A binder for this site on a four helix bundle protein from the Parcubacteria group faced a mixed chemical problem. Tryptophans, tyrosines and an isoleucine lay among aspartates, lysines and arginines, so covering the greasy groups risked cutting their charged neighbours off from water.

Target sequence: MELGDLEVYQLAREISRDVWVMYDRLDWHDKKITGDQWIRAIDSVGANLAEGFGRFHYLDKNKFNYNARGSLQEARHWTDILREHKKITDQECVMLISKLDKLNVKINNYISATRNQVK

Starting binder, 68 residues: DDELSESDEFRAYAESLIARYRAARRSGGSDYDYELLRRRVENLIRQFRREGGADNEDVQAVERLFRQ

Folding the sequences together gives this model.
Amino acid sequence: MELGDLEVYQLAREISRDVWVMYDRLDWHDKKITGDQWIRAIDSVGANLAEGFGRFHYLDKNKFNYNARGSLQEARHWTDILREHKKITDQECVMLISKLDKLNVKINNYISATRNQVK
Amino acid sequence: DDELSESDEFRAYAESLIARYRAARRSGGSDYDYELLRRRVENLIRQFRREGGADNEDVQAVERLFRQ
Repeated sequence: MELGDLEVYQLAREISRDVWVMYDRLDWHDKKITGDQWIRAIDSVGANLAEGFGRFHYLDKNKFNYNARGSLQEARHWTDILREHKKITDQECVMLISKLDKLNVKINNYISATRNQVK
Repeated sequence: DDELSESDEFRAYAESLIARYRAARRSGGSDYDYELLRRRVENLIRQFRREGGADNEDVQAVERLFRQ
């Protein structure tokens, strides 16, 4: 199995592409204040999943998978902030939160599946 | 009253981000940190080009600095 075949990673990458489209639209001031932290959090999800995937030991894998879950919550925070400040539309926010919630479920399932490999 | 223009502030921000990118590249930082900074700089340069035009001297200076 390759990293690109992992469904939780595929969804993280899809969300990253969506967020980068919205980020590109922000003026540079909003990028500096909020947007840069937003894309960092979003891409940290995939980066942590990738790091855990490459680890040999299942306990090591889940340390990174927990970090991915934490980064997802941070990304949700910045998404809410951008909506509150009217830098993304309510429609964009609803769509993105829906995908983030789906990703959260998939990460939790992946953590549980990985944990079941540990004796 | 030497207030920076919007163009000067934008350029200053772009240059600061490029400096961070170069520092990450030199320090042997993780592929994640390096790649994220690279994508941010590229995104900012595209925006700068859209707003200032490809023949704008500030755009050209930022691009040259990024490629060094």

Every structure and outcome here was predicted computationally, and none was tested in the lab.

In the starting model, the binder's second helix lay across the target's Trp20, Tyr23 and Ile39, while its first helix met the target's Trp28. Each candidate was made from the incumbent, the best design up to that point, and compared with it.

## Candidate 1: isoleucine at 43

The change p.Asn43Ile replaced a second-helix asparagine that rested against the target's Trp20 and Tyr23 and hydrogen bonded to its Asp24 and Lys31. Computed binding went down, and the starting design stayed. The model could not place this binder reliably, so its contacts were unknown. Plausibly, isoleucine suited the spot poorly because its side chain cannot hydrogen bond to either charged neighbour.

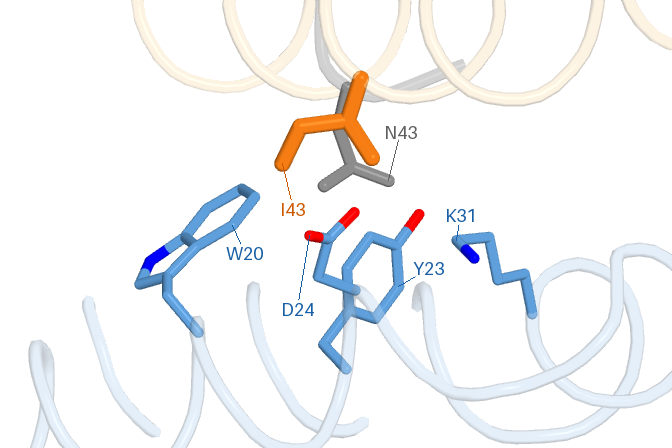
The binder's p.Asn43Ile, with the old side chain gray, the new one orange, and the target's Trp20, Tyr23, Asp24 and Lys31 blue. Only one of the repeated predictions is pictured each time, with dashes for its possible hydrogen bonds; the text counts only contacts that most of the models share.

## Candidate 2: tyrosine at 33

Earlier in that helix, p.Asp33Tyr replaced an aspartate that formed a salt bridge with the target's Arg40. This lowered computed binding and was discarded. Again no dependable arrangement of the complex emerged, leaving the lost charge pair and the ring's bulk as possible causes.

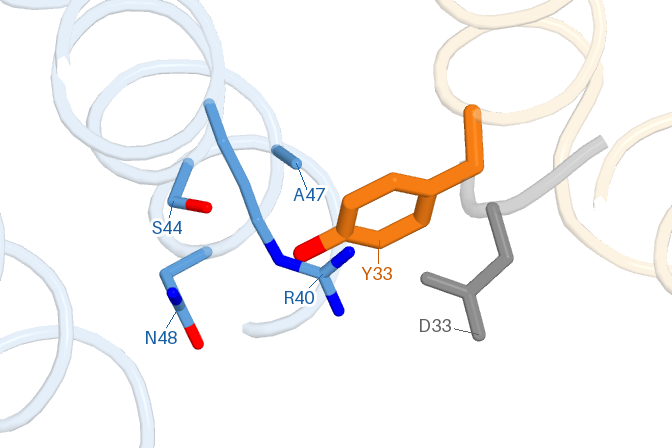
The binder's p.Asp33Tyr beside the target's Arg40, Ser44, Ala47 and Asn48.

## Candidate 3: positions 13 and 43

With p.Tyr13Phe + p.Asn43Ser, two helices changed together. The binder's Tyr13, in the first helix, leaned on the target's Trp28 and Lys32 and hydrogen bonded to its Asp36, while the binder's Asn43 bridged the target's Asp24 and Lys31. Computed binding went up, making this the incumbent.

Phe13 kept the packing without the hydrogen bond. Ser43 kept both polar partners and the target's Tyr23, but no longer reached its Trp20. Nearby, the binder's Arg46 gained a salt bridge to the target's Asp24, and the binder's Gln47 bonded to the backbone of the target's Trp28, although the binder's Arg39 lost its pairing with the target's Asp43. This candidate alone could not say which change helped.

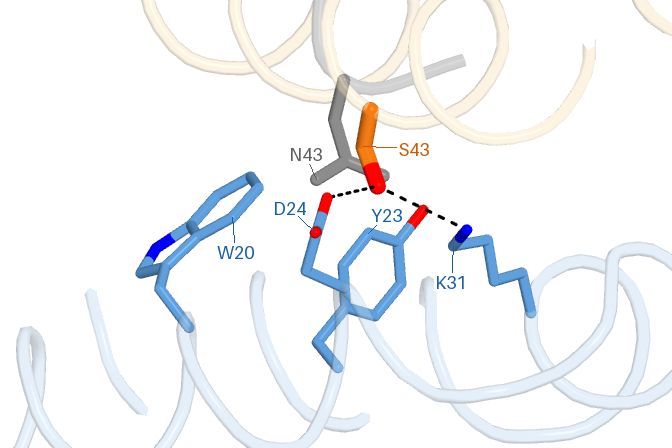
The binder's p.Asn43Ser among the target's Trp20, Tyr23, Asp24 and Lys31.

## Candidate 4: isoleucine at 40

Next, p.Arg40Ile removed a second-helix arginine that lay against the target's Ile39 and formed a salt bridge with its Asp36. Computed binding fell, so arginine stayed. Isoleucine touched the target's Tyr23 and Ile39 but offered the aspartate nothing, suggesting that in this setting the new packing did not repay the lost charge pair.

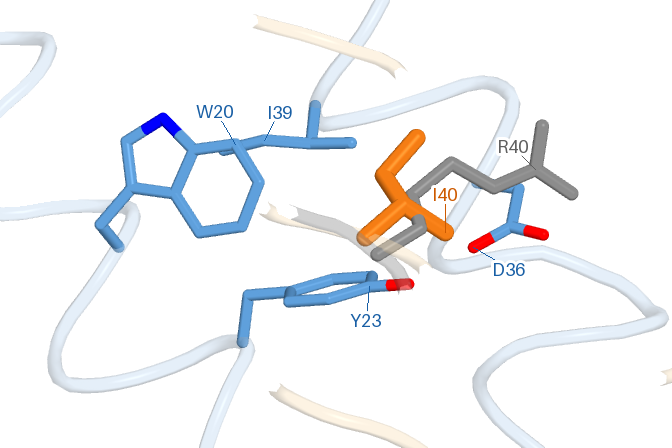
The binder's p.Arg40Ile with the target's Trp20, Tyr23, Asp36 and Ile39.

## Candidate 5: asparagine at 43

The reversal p.Ser43Asn replaced the serine that touched the target's Tyr23 and bonded to its Asp24 and Lys31. Computed binding went down, and serine was retained.

Asparagine made the same two hydrogen bonds and regained the target's Trp20, and the binder's Arg39 recovered its salt bridge, but the binder's Gln47 lost its bond to the target's backbone. This isolated serine as the better choice alongside Phe13. Perhaps its smaller size let the helix settle more comfortably while still satisfying both charges.

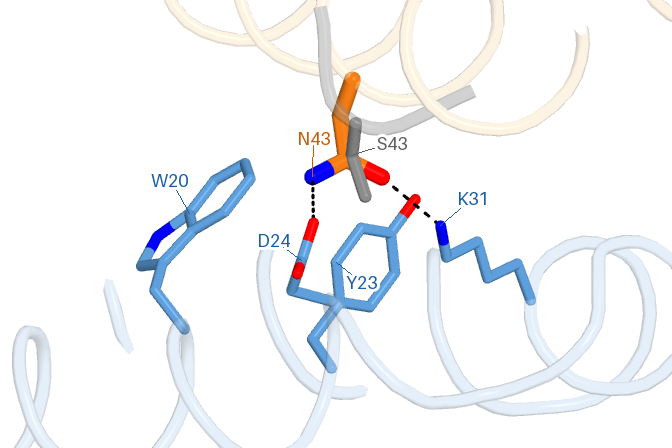
The binder's p.Ser43Asn facing the target's Trp20, Tyr23, Asp24 and Lys31.

## Candidate 6: positions 10, 36 and 37

This candidate carried p.Phe10Gln + p.Leu36Phe + p.Leu37His. In the binder's first helix, Phe10 touched the target's Trp28. In its second, Leu36 sat against the target's Trp20, Ile39 and Arg40, and Leu37 had no consistent partner. Computed binding rose, and all three changes entered the incumbent.

Gln10 and Phe36 kept their predecessors' partners, while His37 only grazed the target's Arg40. A larger, flat ring at 36 may have covered that partly greasy patch more fully, but the gain could not be assigned to one change.

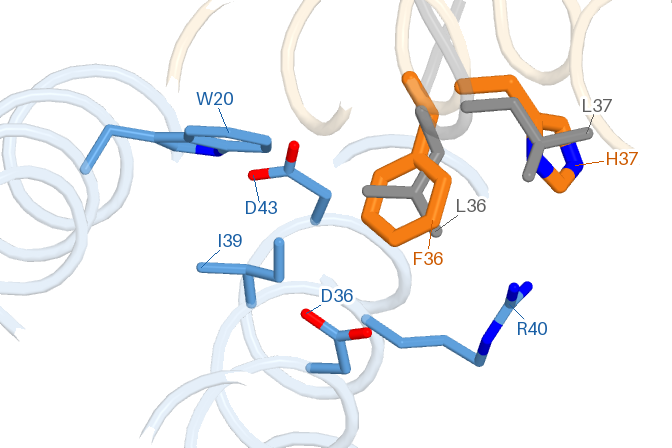
The binder's p.Leu36Phe + p.Leu37His near the target's Trp20, Asp36, Ile39, Arg40 and Asp43.

## Candidate 7: isoleucine at 40 in a new setting

The change p.Arg40Ile returned on the new incumbent, whose arginine still met the target's Asp36 and Ile39 but also sat near the target's own positive Arg40. This time computed binding held about level, and the incumbent stood.

Isoleucine settled against the target's Trp20 and Tyr23, and the binder's Phe36 added contact with the target's Asp43. Extra packing and relief from repulsion may have offset the missing salt bridge. The cost of the same change evidently depended on its surroundings.

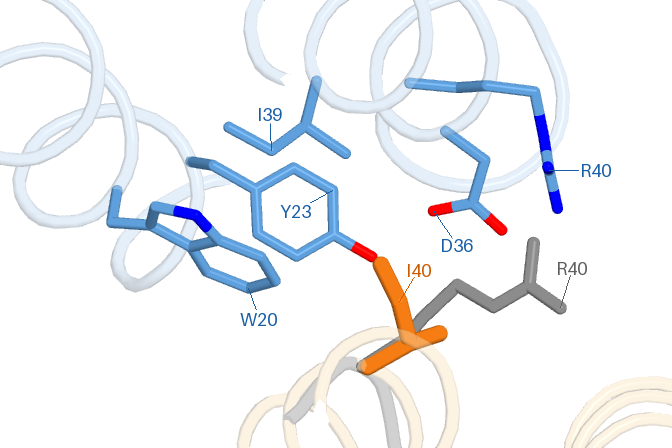
The binder's p.Arg40Ile amid the target's Trp20, Tyr23, Asp36, Ile39 and Arg40.

## Candidate 8: positions 10, 36 and 47

In p.Gln10Phe + p.Phe36Leu + p.Gln47Glu, two reversals accompanied a new acid. The binder's Gln10 had touched the target's Trp28, and its Phe36 the patch around the target's Trp20. Its Gln47, in the second helix, had met the target's Asp27 and Trp28, bonding to the latter's backbone. Computed binding dropped sharply, and none was kept.

The restored residues held the same partners, and Glu47 even added a salt bridge to the target's Lys31, so the contacts did not readily explain the drop. A smaller side chain at 36 or an acid beside the target's Asp27 could have contributed.

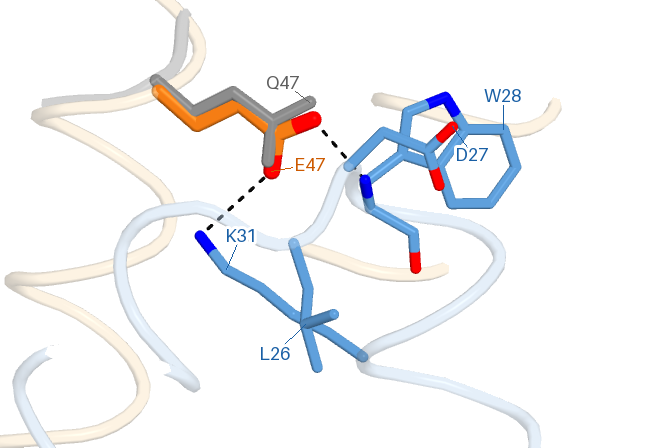
The binder's p.Gln47Glu beside the target's Leu26, Asp27, Trp28 and Lys31.

## Candidate 9: glutamate at 36

On its own, p.Phe36Glu swapped the ring lying on the target's Trp20, Ile39 and Arg40 for an acid. Computed binding went far down, and phenylalanine stayed. Glutamate merely brushed those residues and formed no salt bridge with the arginine. The patch appeared to need nonpolar cover more than an opposite charge.

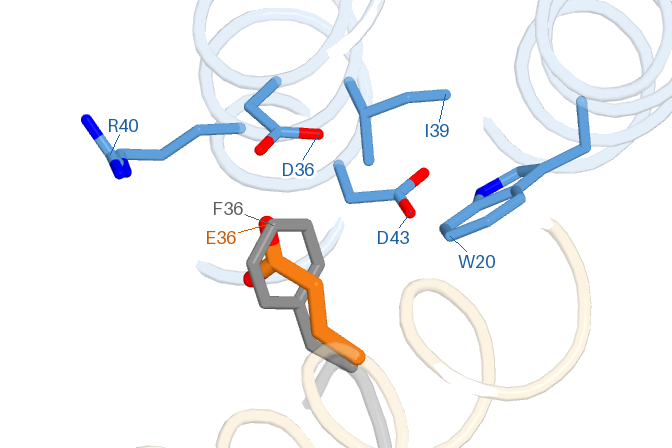
The binder's p.Phe36Glu with the target's Trp20, Asp36, Ile39, Arg40 and Asp43.

## Candidate 10: tryptophan at 40

With p.Arg40Trp, a double ring replaced the binder's arginine against the target's Asp36 and Ile39. A steep fall in computed binding ruled it out.

Tryptophan touched the target's Trp20, Tyr23, Asp36, Ile39 and Arg40, hydrogen bonding to the tyrosine and aspartate. Farther off, however, the binder's Glu6 lost its hydrogen bond to the target's Trp28, and the binder's Phe13 left the target's Lys32. Accommodating the rigid ring may have disturbed the wider fit.

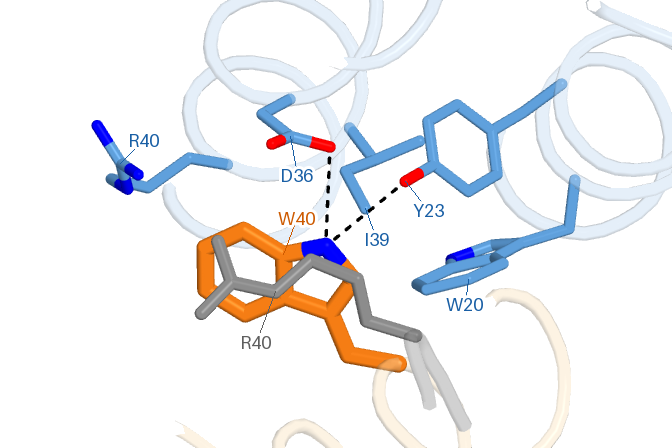
The binder's p.Arg40Trp among the target's Trp20, Tyr23, Asp36, Ile39 and Arg40.

## Candidate 11: leucine at 46

The change p.Arg46Leu removed a second-helix salt bridge to the target's Asp24. Computed binding hardly moved, and the incumbent remained. Leucine found no lasting partner, but the binder's Arg39 paired with that aspartate and left the like charge of the target's Arg13, which probably compensated.

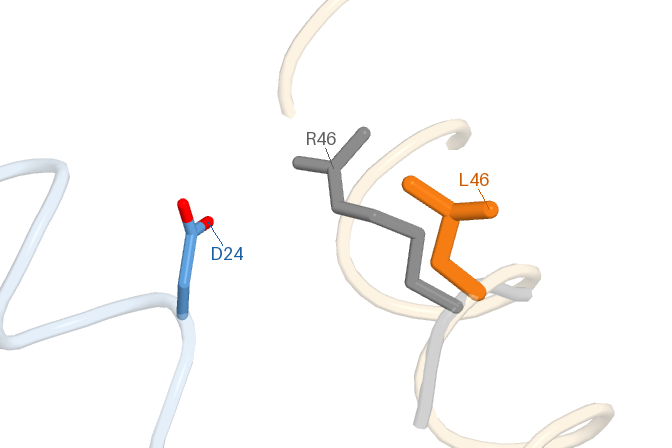
The binder's p.Arg46Leu near the target's Asp24.

## Candidate 12: aspartate at 13

In the first helix, p.Phe13Asp replaced the ring resting on the target's Trp28 and Lys32. Computed binding went down a long way, so the ring stayed. Aspartate still touched the tryptophan and formed a salt bridge with the lysine, yet the binder's Glu6 and Glu9 both lost contact with that tryptophan. The ring had likely helped seat this whole stretch.

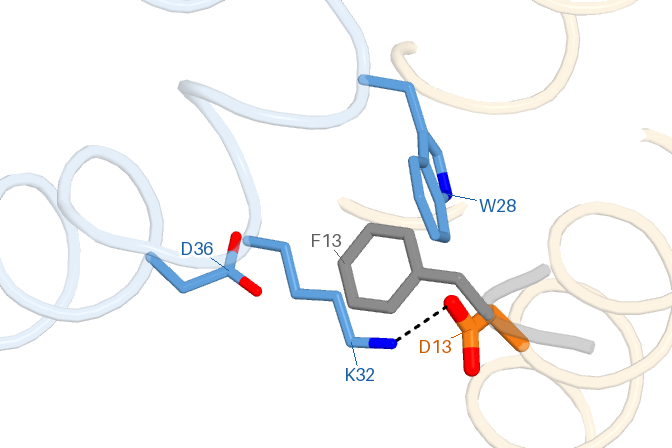
The binder's p.Phe13Asp beside the target's Trp28, Lys32 and Asp36.

## Candidate 13: alanine at 67

In the third helix, p.Arg67Ala shortened a residue with no regular contact with the target. Computed binding was essentially unchanged, and the change was not adopted. Alanine found no partner either, as expected away from the interface.

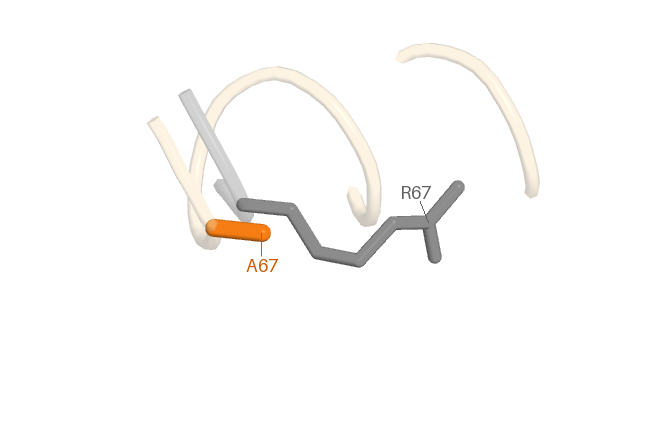
The binder's p.Arg67Ala, with no target residue near enough to draw.

## Candidate 14: positions 3, 40 and 67

The combination p.Glu3Asn + p.Arg40Ile + p.Arg67Ala altered two binder residues without stable target contacts, in the opening loop and third helix, plus the arginine paired with the target's Asp36. Computed binding stayed about where it was, as did the incumbent. Asn3 and Ala67 remained uninvolved, while Ile40 again met the target's Trp20 and Tyr23, consistent with the even trade in candidate 7.

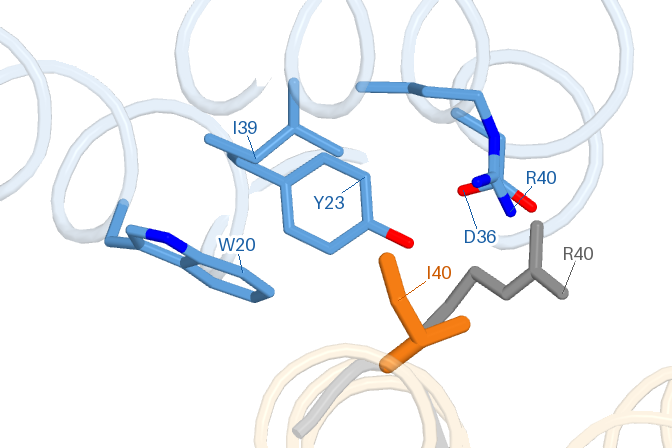
The binder's p.Arg40Ile facing the target's Trp20, Tyr23, Asp36, Ile39 and Arg40.

## Candidate 15: positions 9, 36 and 43

Then came p.Glu9Val + p.Phe36Asp + p.Ser43Tyr. The binder's first-helix Glu9 had touched the target's Trp28, its Phe36 had covered the target's Trp20, Ile39 and Arg40, and its Ser43 had bonded to the target's Asp24 and Lys31. Computed binding plunged, and the set was dropped.

The complex was too uncertain to read contacts from. An acid at 36 and a larger residue at 43 both echoed earlier losses, though the individual effects could not be separated.

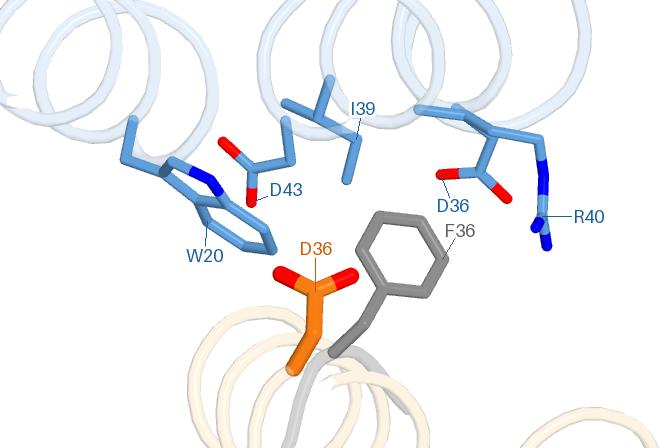
The binder's p.Phe36Asp, with the variant laid onto the earlier design's pose, near the target's Trp20, Asp36, Ile39, Arg40 and Asp43.

## Candidate 16: phenylalanine at 6

In the opening loop, p.Glu6Phe replaced a glutamate that touched and hydrogen bonded to the target's Trp28. Computed binding went up, and this became the incumbent.

Phe6 itself made no persistent contact with the target. Instead, the binder's Glu9 gained a salt bridge to the target's Lys32, the binder's Phe13 reached the target's Lys31, and the binder's Tyr32 hydrogen bonded to the target's Tyr9. The benefit seemed indirect, perhaps arising from a shift in how the helices sat.

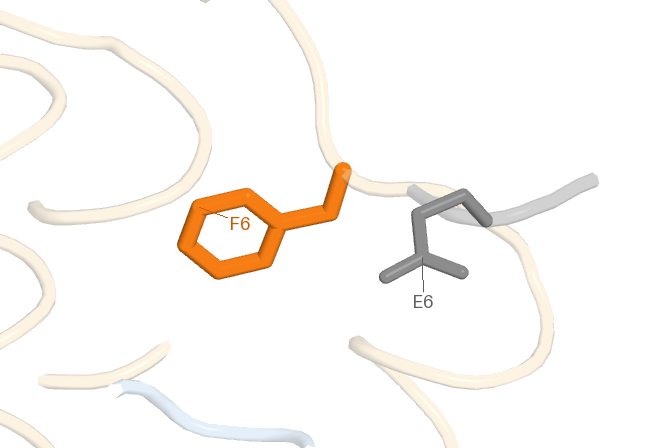
The binder's p.Glu6Phe, with the old binder laid onto the new pose and no target residue near enough to draw.

Candidate 16 was the best design overall, with computed binding far above the start. It carried p.Glu6Phe + p.Phe10Gln + p.Tyr13Phe + p.Leu36Phe + p.Leu37His + p.Asn43Ser, and its interface was predicted with confidence.

Final binder: DDELSFSDEQRAFAESLIARYRAARRSGGSDYDYEFHRRRVESLIRQFRREGGADNEDVQAVERLFRQ

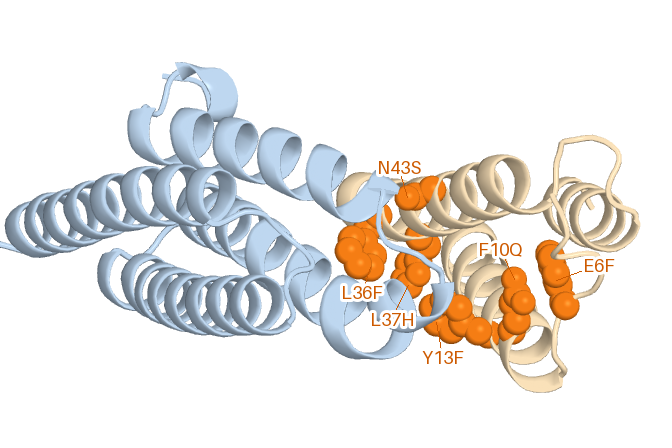
The whole final complex, with the target pale blue, the binder pale orange and side chains that differ from the start as orange spheres.

For this target, the predictions favored two aromatic anchors: binder position 13 against the target's Trp28, Lys31 and Lys32, and position 36 against its Trp20, Ile39 and Arg40. Phenylalanine served at both, and acids were very costly despite the positive charges nearby. At binder position 43 they favored a small polar serine that bonded to the target's Asp24 and Lys31, over asparagine or isoleucine.

Around these, the binder's Glu9, Gln10, Leu44, Gln47 and Phe48 gathered at the target's Trp28, the binder's Tyr32 met the target's Tyr9, and binder arginines at 40, 46 and 50 answered the target's aspartates. The arginine at 46 was replaceable, while position 40 accepted isoleucine only in the later setting and fared badly with tryptophan. Overall, the predictions favored keeping both rings in place and avoiding extra bulk between them, even when an alternative offered a new salt bridge or more contacts.